Reading an antibody interface with a DUF1488 protein

The target is a DUF1488 domain-containing protein from Methylobacterium: MPLAHNRFDDPHIDRATSEHIRFSMTDGQRIVAGRVPIAALRARFDGSDADALALYGRCREAVEAAASRKFDRVGAPDAMVDLDTEDLAGDAA

The starting binder is an antibody Fv: VH: QVQLVQSGAEVKKPGSSVKVSCKASGGNFSNIISHWVRQAPGQGLEYLGYILPISDFTNYNEKFKGRVTITADKSTSTAYMELSSLRSEDTAVYYCARSALEPGDESIDYWGQGTMVTVSS VL: DVVMTQSPLSLPVTLGQPASISCRSSQSLVDSGGNTYLYWFQQRPGQSPRRLIYKVSNRDSGVPDRFSGSGSGTDFTLKISRVEAEDVGVYYCMQDLKKPFTFGQGTKLEIK

Modelled complex:
């Protein structure tokens, strides 16, 4: 089941770490939280000078696709899909 | 059966703060949206904001920007609303409400009993 | 903000007669997928609000079939085909498409 945008959520800086962007998605039956390191976004999408939320906005589809793929593979044990740089690469290999 | 149980009535002085709790039982707290709505005596319903606990996302009505804070504690299935810099016009019943994200039905579907907050000098 | 305007604000009705409450939004409540985010709540005297209708016309579980919702875009109606004593209260329309979410002013239904 593909996850899609949750209309009740806007991406935001993780208040606990300040180093991640938090977001959420839904398959129509549940909400799944996601988290992506800002450093991973900058490394993958070459956005070293961009505002982190603006960078996320340009990359949202890619991040959500990566989150959906990871969710299909490993689920969300604590209701969290925790992305890393490898997850953003997709099936490049 | 879903239940939302709110904390008891409060009497406050102008300039102080109030924190209202809303404990959810029955259902899945991680898969809900917790809303806060108030109703001044003899008046209509006024939306304050919501929290999406699973992503720790909050949205506030701009009318209350800077005065309202909504939080949630997933381990106790409890949402909180704090209103600061209280004024007499903040005298109202404060409701928590929930929406569960179900196919075709994602709106508010259950309300707490309400918490009367009275602000008087 | 989306302004929700109800009419009438006070609705005295004879038992057994129909009642109709109008709600108009200042903006369309339809999203790109064709969903319309208009809801009706009932608040009986001394009680918390209770949902009656979701997404324009769908009755919530346990809501009598004398309640019906209709409308599209910006103009919506709640109808009660035969008013009963238990229907006394205040009725609110609400939207949750555009932030902040907003309610109508309420319509107080009274038995005459």
């Amino acid at each position: 089941m593909p996850l899609a945008h949750n209309r009740f959520d806007d991406p935001h800086i993780d208040r606990a770490t300040s180093e991640h962007i938090r977001f959420s998605m839904t398959d129509g039956q549940r909400i799944v939280a996601g988290r992506v390191p800002i450093a991973a976004l900058r490394a993958r999408f070459d956005g070293s000078d961009a505002d982190a939320l603006a960078l996320y906005g340009r990359c949202r589809e890619a991040v959500e696709a990566a989150a959906s793929r990871k969710f299909d593979r490993v689920g969300a044990p604590d209701a969290m899909v925790d992305l890393d740089t490898e997850d953003l690469a997709g099936d490049a290999a | 059966q879903v239940q939302l149980v709110q904390s008891g009535a409060e009497v406050k002085k102008p300039g102080s703060s109030v924190k209202v709790s809303c404990k959810a039982s029955g259902g899945n707290f991680s898969n809900i949206i917790s809303h806060w709505v108030r109703q001044a005596p003899g008046q209509g319903l006024e939306y304050l904001g919501y929290i999406l606990p699973i992503s720790d996302f909050t949205n506030y009505n701009e009318k209350f920007k800077g005065r309202v804070t909504i939080t949630a504690d997933k381990s106790t299935s409890t949402a909180y609303m704090e209103l600061s810099s209280l004024r007499s016009e903040d005298t109202a019943v404060y409701y928590c409400a929930r929406s569960a994200l179900e196919p075709g039905d994602e709106s508010i579907d259950y309300w707490g009993q309400g918490t009367m907050v009275t602000v008087s000098s | 903000d989306v302004v929700m305007t109800q009419s009438p604000l006070s609705l005295p009705v004879t038992l057994g007669q129909p009642a109709s409450i109008s709600c108009r939004s200042s903006q369309s409540l339809v999203d790109s997928g064709g969903n319309t985010y208009l809801y009706w709540f009932q608040q009986r005297p001394g009680q918390s609000p209770r949902r009656l209708i979701y997404k324009v016309s769908n009755r919530d579980s346990g809501v009598p079939d004398r309640f019906s919702g209709s409308g599209s875009g910006t103009d919506f109606t709640l109808k009660i085909s035969r008013v009963e004593a238990e229907d006394v209260g205040v009725y609110y329309c609400m939207q949750d498409l555009k932030k902040p979410f907003t309610f109508g002013q309420g319509t107080k239904l009274e038995i005459k």

Numbering runs sequentially along each chain. Antibody residues are marked heavy or light, and all others belong to the target.

The site centres on a target loop in which the aromatic F8 sits between the basic R7 and the acidic D9 and D10. Both antibody chains surround F8, while the heavy chain also reaches H12, R22 and the stretch from G28 to I31. Each step makes one or two replacements in the baseline, the best design so far. All structures and binding effects are computed estimates that only experiments could confirm.

Should heavy N31W + light D96E be considered a gain-of-binding variant? No, it is predicted to lose a great deal of binding. In the baseline, heavy N31 in CDR-H1 hydrogen bonds to the backbone of Q29 and I31, and light D96 in CDR-L3 holds R7 with a salt bridge and a backbone hydrogen bond. The variant cannot be placed reliably on the target. Either larger side chain might disrupt a close polar fit, but this step cannot tell which.

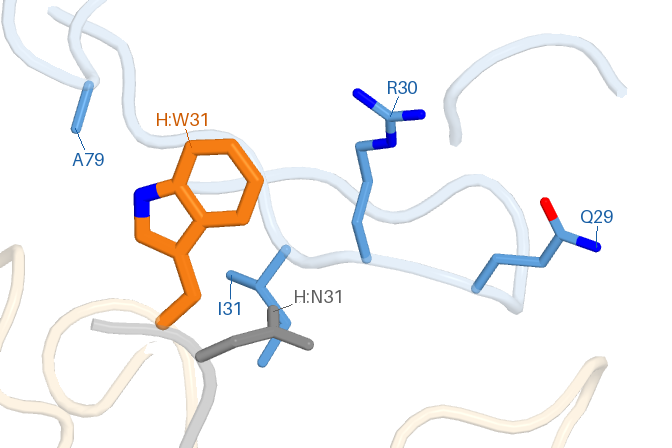
Heavy N31W is shown with the old side chain in gray, the new one in orange, and target Q29, R30, I31 and A79 in blue. Only one of the repeated predictions is pictured each time, with dashes for its possible hydrogen bonds; the text follows the consensus of the predictions, so the two can differ.

Does heavy S55R + light Y39Q clear the bar set by the baseline? Yes, it matches it in predicted binding. In CDR-H2, heavy S55 hydrogen bonds to D9 and, through its backbone, to H12. Arginine trades these for a salt bridge with D9, plausibly an even exchange, though heavy N31 and F57 also shed contacts. Light Y39 only grazes R7, so it has little to lose. A tie leaves the baseline unchanged.

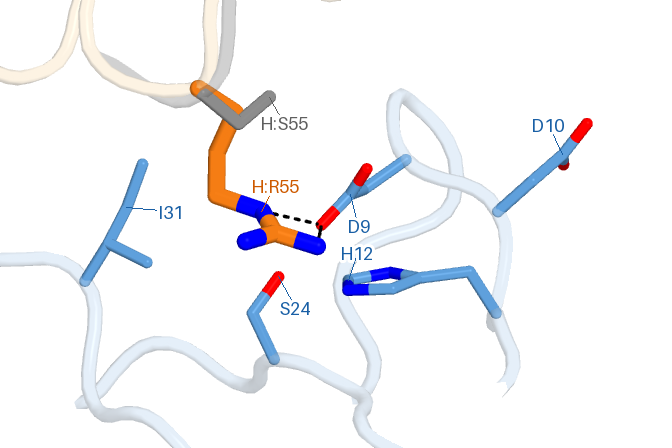
Heavy S55R is shown near target D9, D10 and H12, with the old binder laid onto the new pose.

Does light Y37F weaken or strengthen binding? Neither; predicted binding is steady. This CDR-L1 residue lies against R7 with or without its hydroxyl, which suggests that the ring supplies the useful contact. Heavy L101 also picks up T26, with no evident benefit.

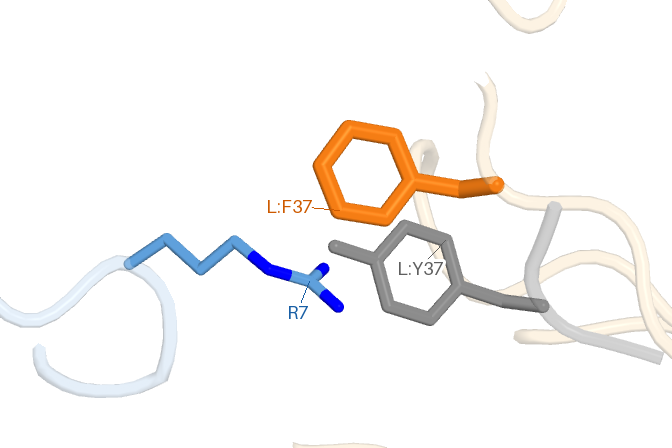
Light Y37F is shown beside target R7.

If heavy I33V were built, would it beat the baseline? Probably not; the two are expected to be even. Valine is one carbon smaller but still reaches F8 from CDR-H1. Nearby heavy N31 loses its hold on Q29, R30 and I31, while heavy S107 gains a hydrogen bond to R7, and these shifts may offset each other.

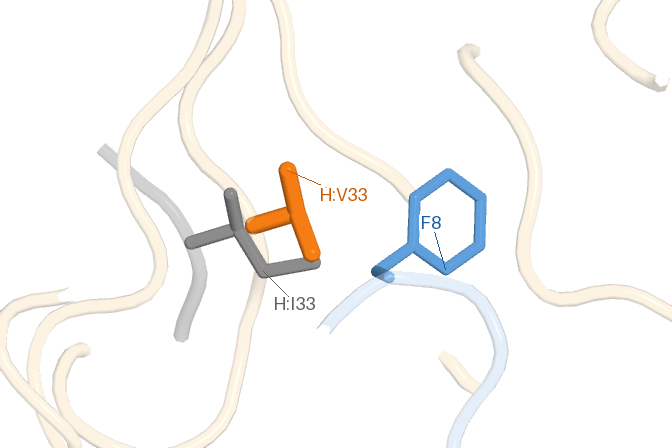
Heavy I33V is shown beside target F8.

Does heavy Y50F count as a gain in binding? No, the computed effect is neutral. This CDR-H2 tyrosine rests against F8 and hydrogen bonds to its backbone. Phenylalanine keeps the packing but has no hydroxyl for the bond. Other CDR-H2 contacts with F8 and D9 fall away as light K99 meets F8, so the site seems to tolerate some rearrangement around the ring.

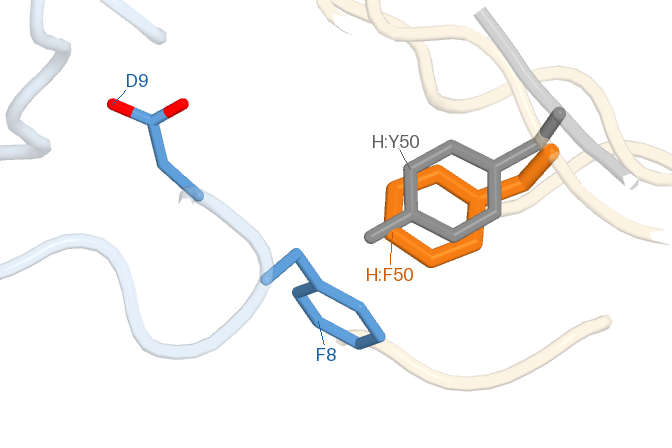
Heavy Y50F is shown with target F8 and D9.

Is heavy F57R + heavy E106M at least as good as the baseline? Yes, it is predicted to match it. Heavy F57 in CDR-H2 spreads across F8, D9, D10 and H12, whereas arginine keeps H12 and forms a salt bridge with D9. In CDR-H3, methionine gives up the salt bridge from heavy E106 to R7 and settles against F8, T26 and I31. One position gains a charge pair and the other loses one, so the tie could hide opposing effects.

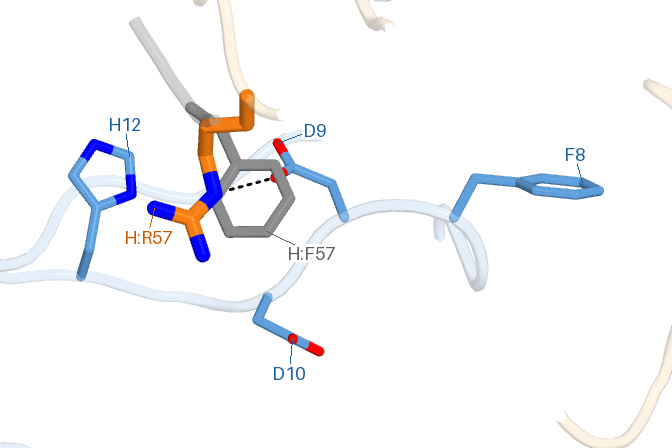
Heavy F57R is shown with target F8, D9, D10 and H12.

Does heavy S30D + heavy I54L strengthen binding or weaken it? Neither, according to the prediction. Heavy position 30 in CDR-H1 makes no lasting target contact as either residue. In CDR-H2, leucine keeps the contact of heavy I54 with I31 but loses its backbone hydrogen bond to R22. A similar hydrophobic side chain appears to be enough.

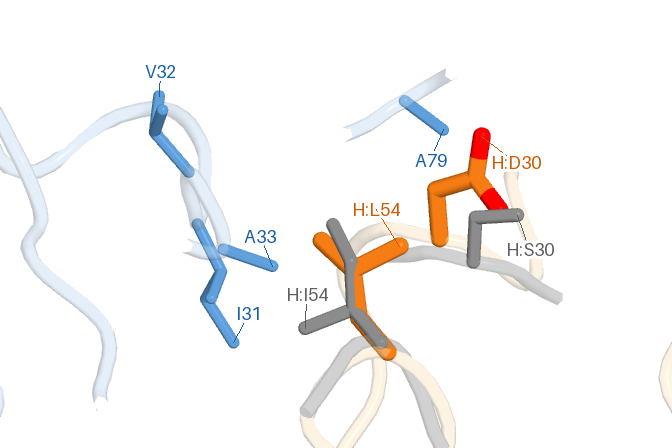
Heavy I54L and heavy S30D are shown with target I31, V32, A33 and A79.

Would heavy I54V + heavy P103H, once built, outperform the baseline? Probably not; their modelled binding is about equal. Valine still touches I31, but histidine in CDR-H3 abandons the proline's contacts with G28 and Q29. Heavy I33 gains a contact with I31, while heavy L52 and S55 let go of D9. The contacts do not readily explain why these losses cost so little.

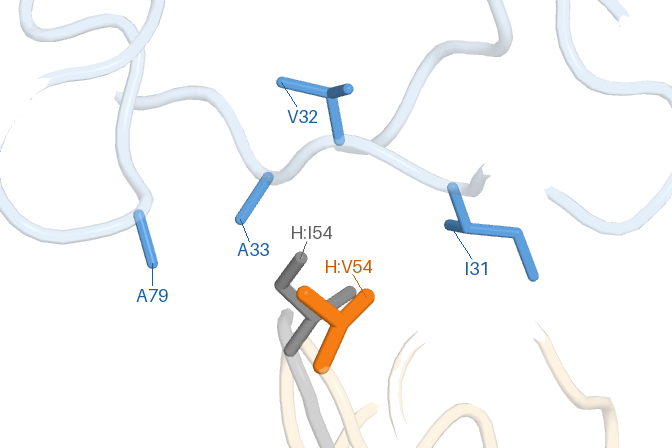
Heavy I54V is shown with target I31, V32, A33 and A79.

Should heavy L101F be considered a gain-of-binding variant? Yes, it is predicted to gain binding. Leucine at this CDR-H3 position touches F8 and I31. Phenylalanine keeps both and extends to T26 and Q29, so the broader ring probably fills the space between the two parts of the site more completely. Heavy L101F enters the baseline.

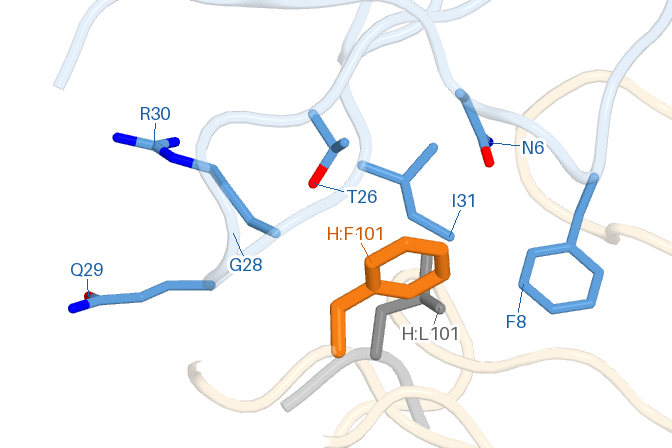
Heavy L101F is shown among target F8, T26, Q29 and I31.

Does heavy F101L + light D96E clear the bar this baseline sets? No, its predicted binding falls far short. No dependable bound arrangement emerges. Restoring leucine undoes the previous gain, but the starting design has that leucine and still forms a defined interface. The only difference from the start is light D96E, which also appears in the first step. Glutamate keeps the charge but adds a methylene, probably spoiling the geometry with R7. The baseline keeps heavy F101 and light D96.

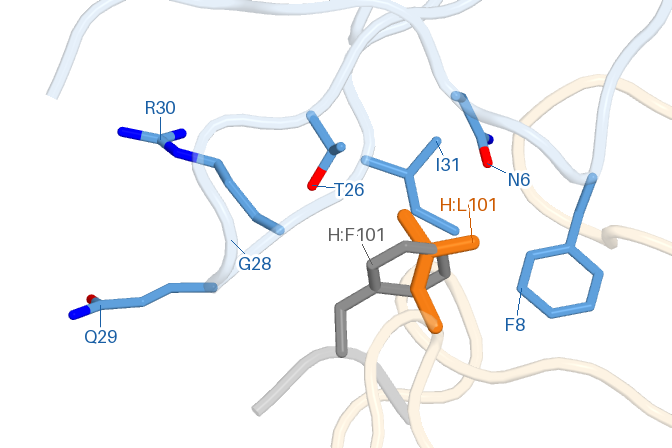
Heavy F101L is shown near target F8, T26, Q29 and I31, with the variant laid onto the earlier design's pose.

Does heavy I54M weaken or strengthen binding? Neither; the estimate holds steady. The flexible methionine touches A79 in place of I31, and contacts from heavy S55 to D9, heavy F57 to F8 and light K99 to D10 disappear. Taken with leucine and valine, this suggests that heavy position 54 accepts several hydrophobic shapes.

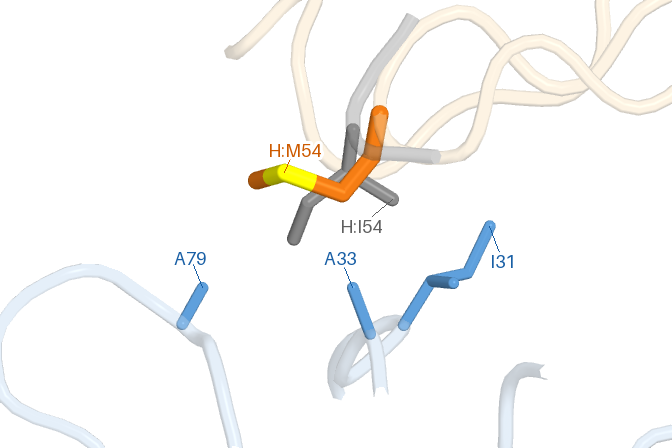
Heavy I54M is shown with target I31, A33 and A79.

Assuming light K99T were built, would it bind better than the baseline? Probably not; they are predicted to be even. The CDR-L3 lysine forms a salt bridge with D10, while the short, neutral threonine makes no stable contact. Charge pairs near solvent often add little because water competes for both partners, which may be the case here.

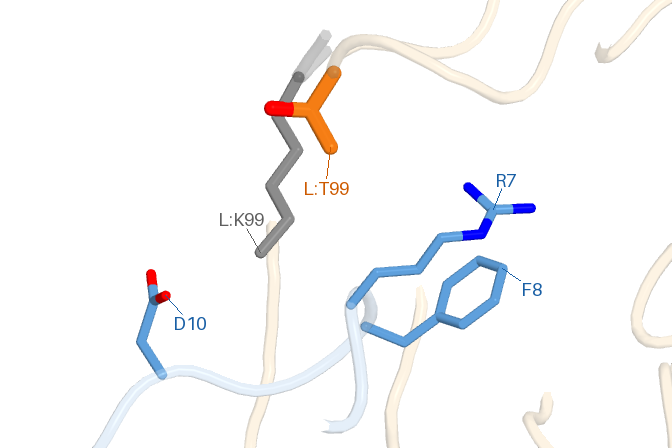
Light K99T is shown with target R7, F8 and D10.

Is light L97D a gain-of-binding replacement? No, its modelled effect is neutral. Another acid in CDR-L3 might seem a natural partner for R7, but aspartate, like leucine, only brushes it. An opposite charge nearby apparently offers little without the geometry for a salt bridge.

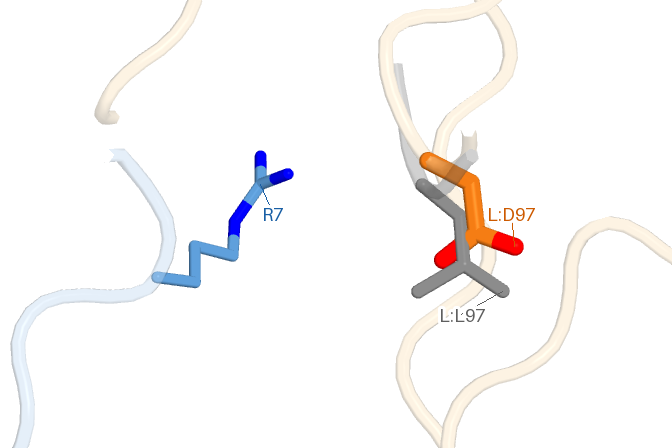
Light L97D is shown beside target R7.

Does heavy F57Y measure up to the baseline? Yes, and it is predicted to surpass it. Tyrosine preserves the ring's contacts with F8, D9, D10 and H12 and adds a hydrogen bond to D10. The earlier arginine gains a polar contact at the expense of packing, whereas tyrosine offers both, which likely explains its advantage. Heavy F57Y joins the baseline.

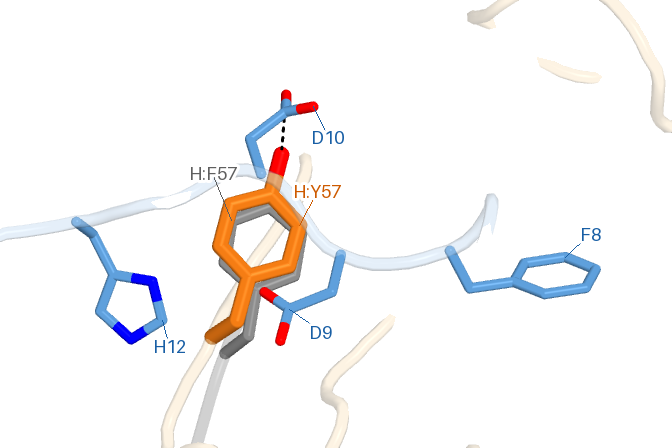
Heavy F57Y is shown with target F8, D9, D10 and H12.

Does heavy T58V make binding weaker or stronger? Neither; the prediction stays level. Although it sits next to heavy Y57 in CDR-H2, neither threonine nor valine engages the target consistently, so exchanging a hydroxyl for a methyl presumably leaves the interface alone.

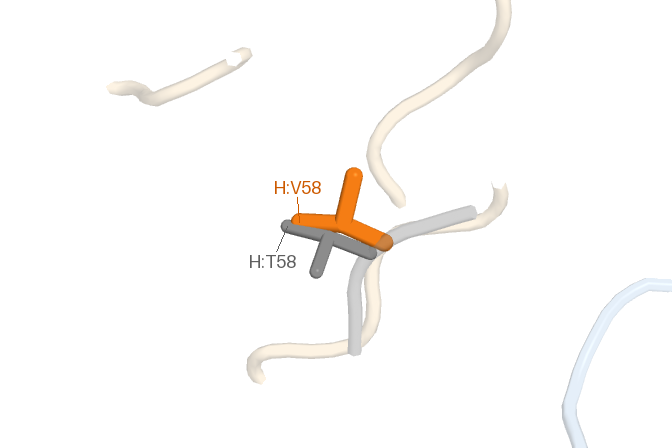
Heavy T58V is shown with no target residue close enough to be drawn.

If heavy S99T + heavy E102G were built, would it beat the baseline? Most likely, yes; its predicted binding is stronger. In CDR-H3, heavy S99 has no regular partner, but threonine reaches F8. Heavy E102 only skims G28, whereas glycine forms a backbone-to-backbone hydrogen bond with it, perhaps because glycine lets the loop bend differently. Heavy F101 shifts from Q29 to G28, heavy D56 gains a backbone hydrogen bond to R15, and heavy E106 loses its salt bridge with R7. Neither replacement can be credited alone, and both are carried forward.

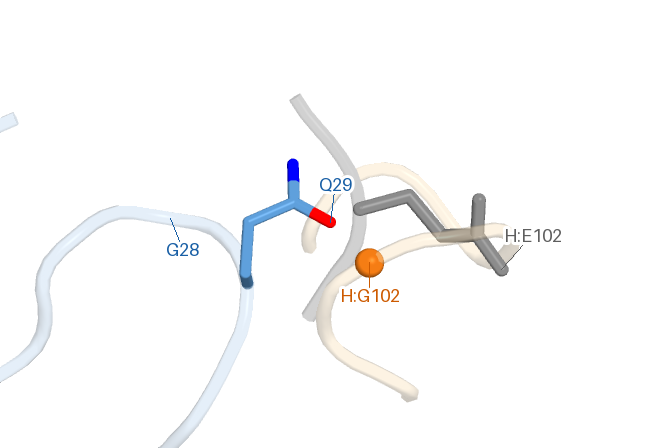
Heavy E102G is shown with target G28 and Q29.

The best design overall carries heavy F57Y + heavy S99T + heavy L101F + heavy E102G. It has a confidently modelled interface and is predicted to bind far better than the start.

Its sequence is: VH: QVQLVQSGAEVKKPGSSVKVSCKASGGNFSNIISHWVRQAPGQGLEYLGYILPISDYTNYNEKFKGRVTITADKSTSTAYMELSSLRSEDTAVYYCARTAFGPGDESIDYWGQGTMVTVSS VL: DVVMTQSPLSLPVTLGQPASISCRSSQSLVDSGGNTYLYWFQQRPGQSPRRLIYKVSNRDSGVPDRFSGSGSGTDFTLKISRVEAEDVGVYYCMQDLKKPFTFGQGTKLEIK

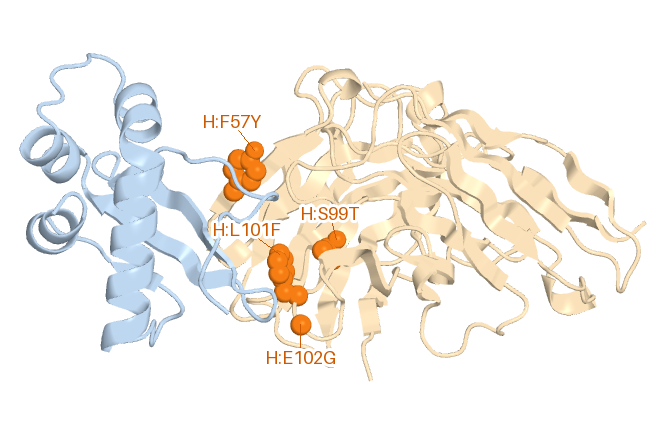
The whole final complex is shown with the target in pale blue, the binder in pale orange, and the side chains that differ from the start as orange spheres.

For this target, the predictions favor a snug, largely aromatic enclosure of F8, built from heavy I33, Y50, Y57, T99 and F101 together with light F101. Heavy position 101 does better with a ring that spans F8, T26 and I31, and heavy position 57 with a ring that can also hydrogen bond to D10. Threonine at heavy 99 and glycine at heavy 102 are favored as a pair, adding packing at F8 and a backbone bond at G28. R7 appears to need the short aspartate at light 96, while either tyrosine or phenylalanine serves at light 37.

There is more freedom in the hydrophobic side chain at heavy 54, and at heavy 30 and 58 and light 97 and 99. No variant that introduces a charge improves predicted binding. The clearest thing to avoid is lengthening light D96 to glutamate, and tryptophan at heavy 31 remains uncertain because it is never tried alone.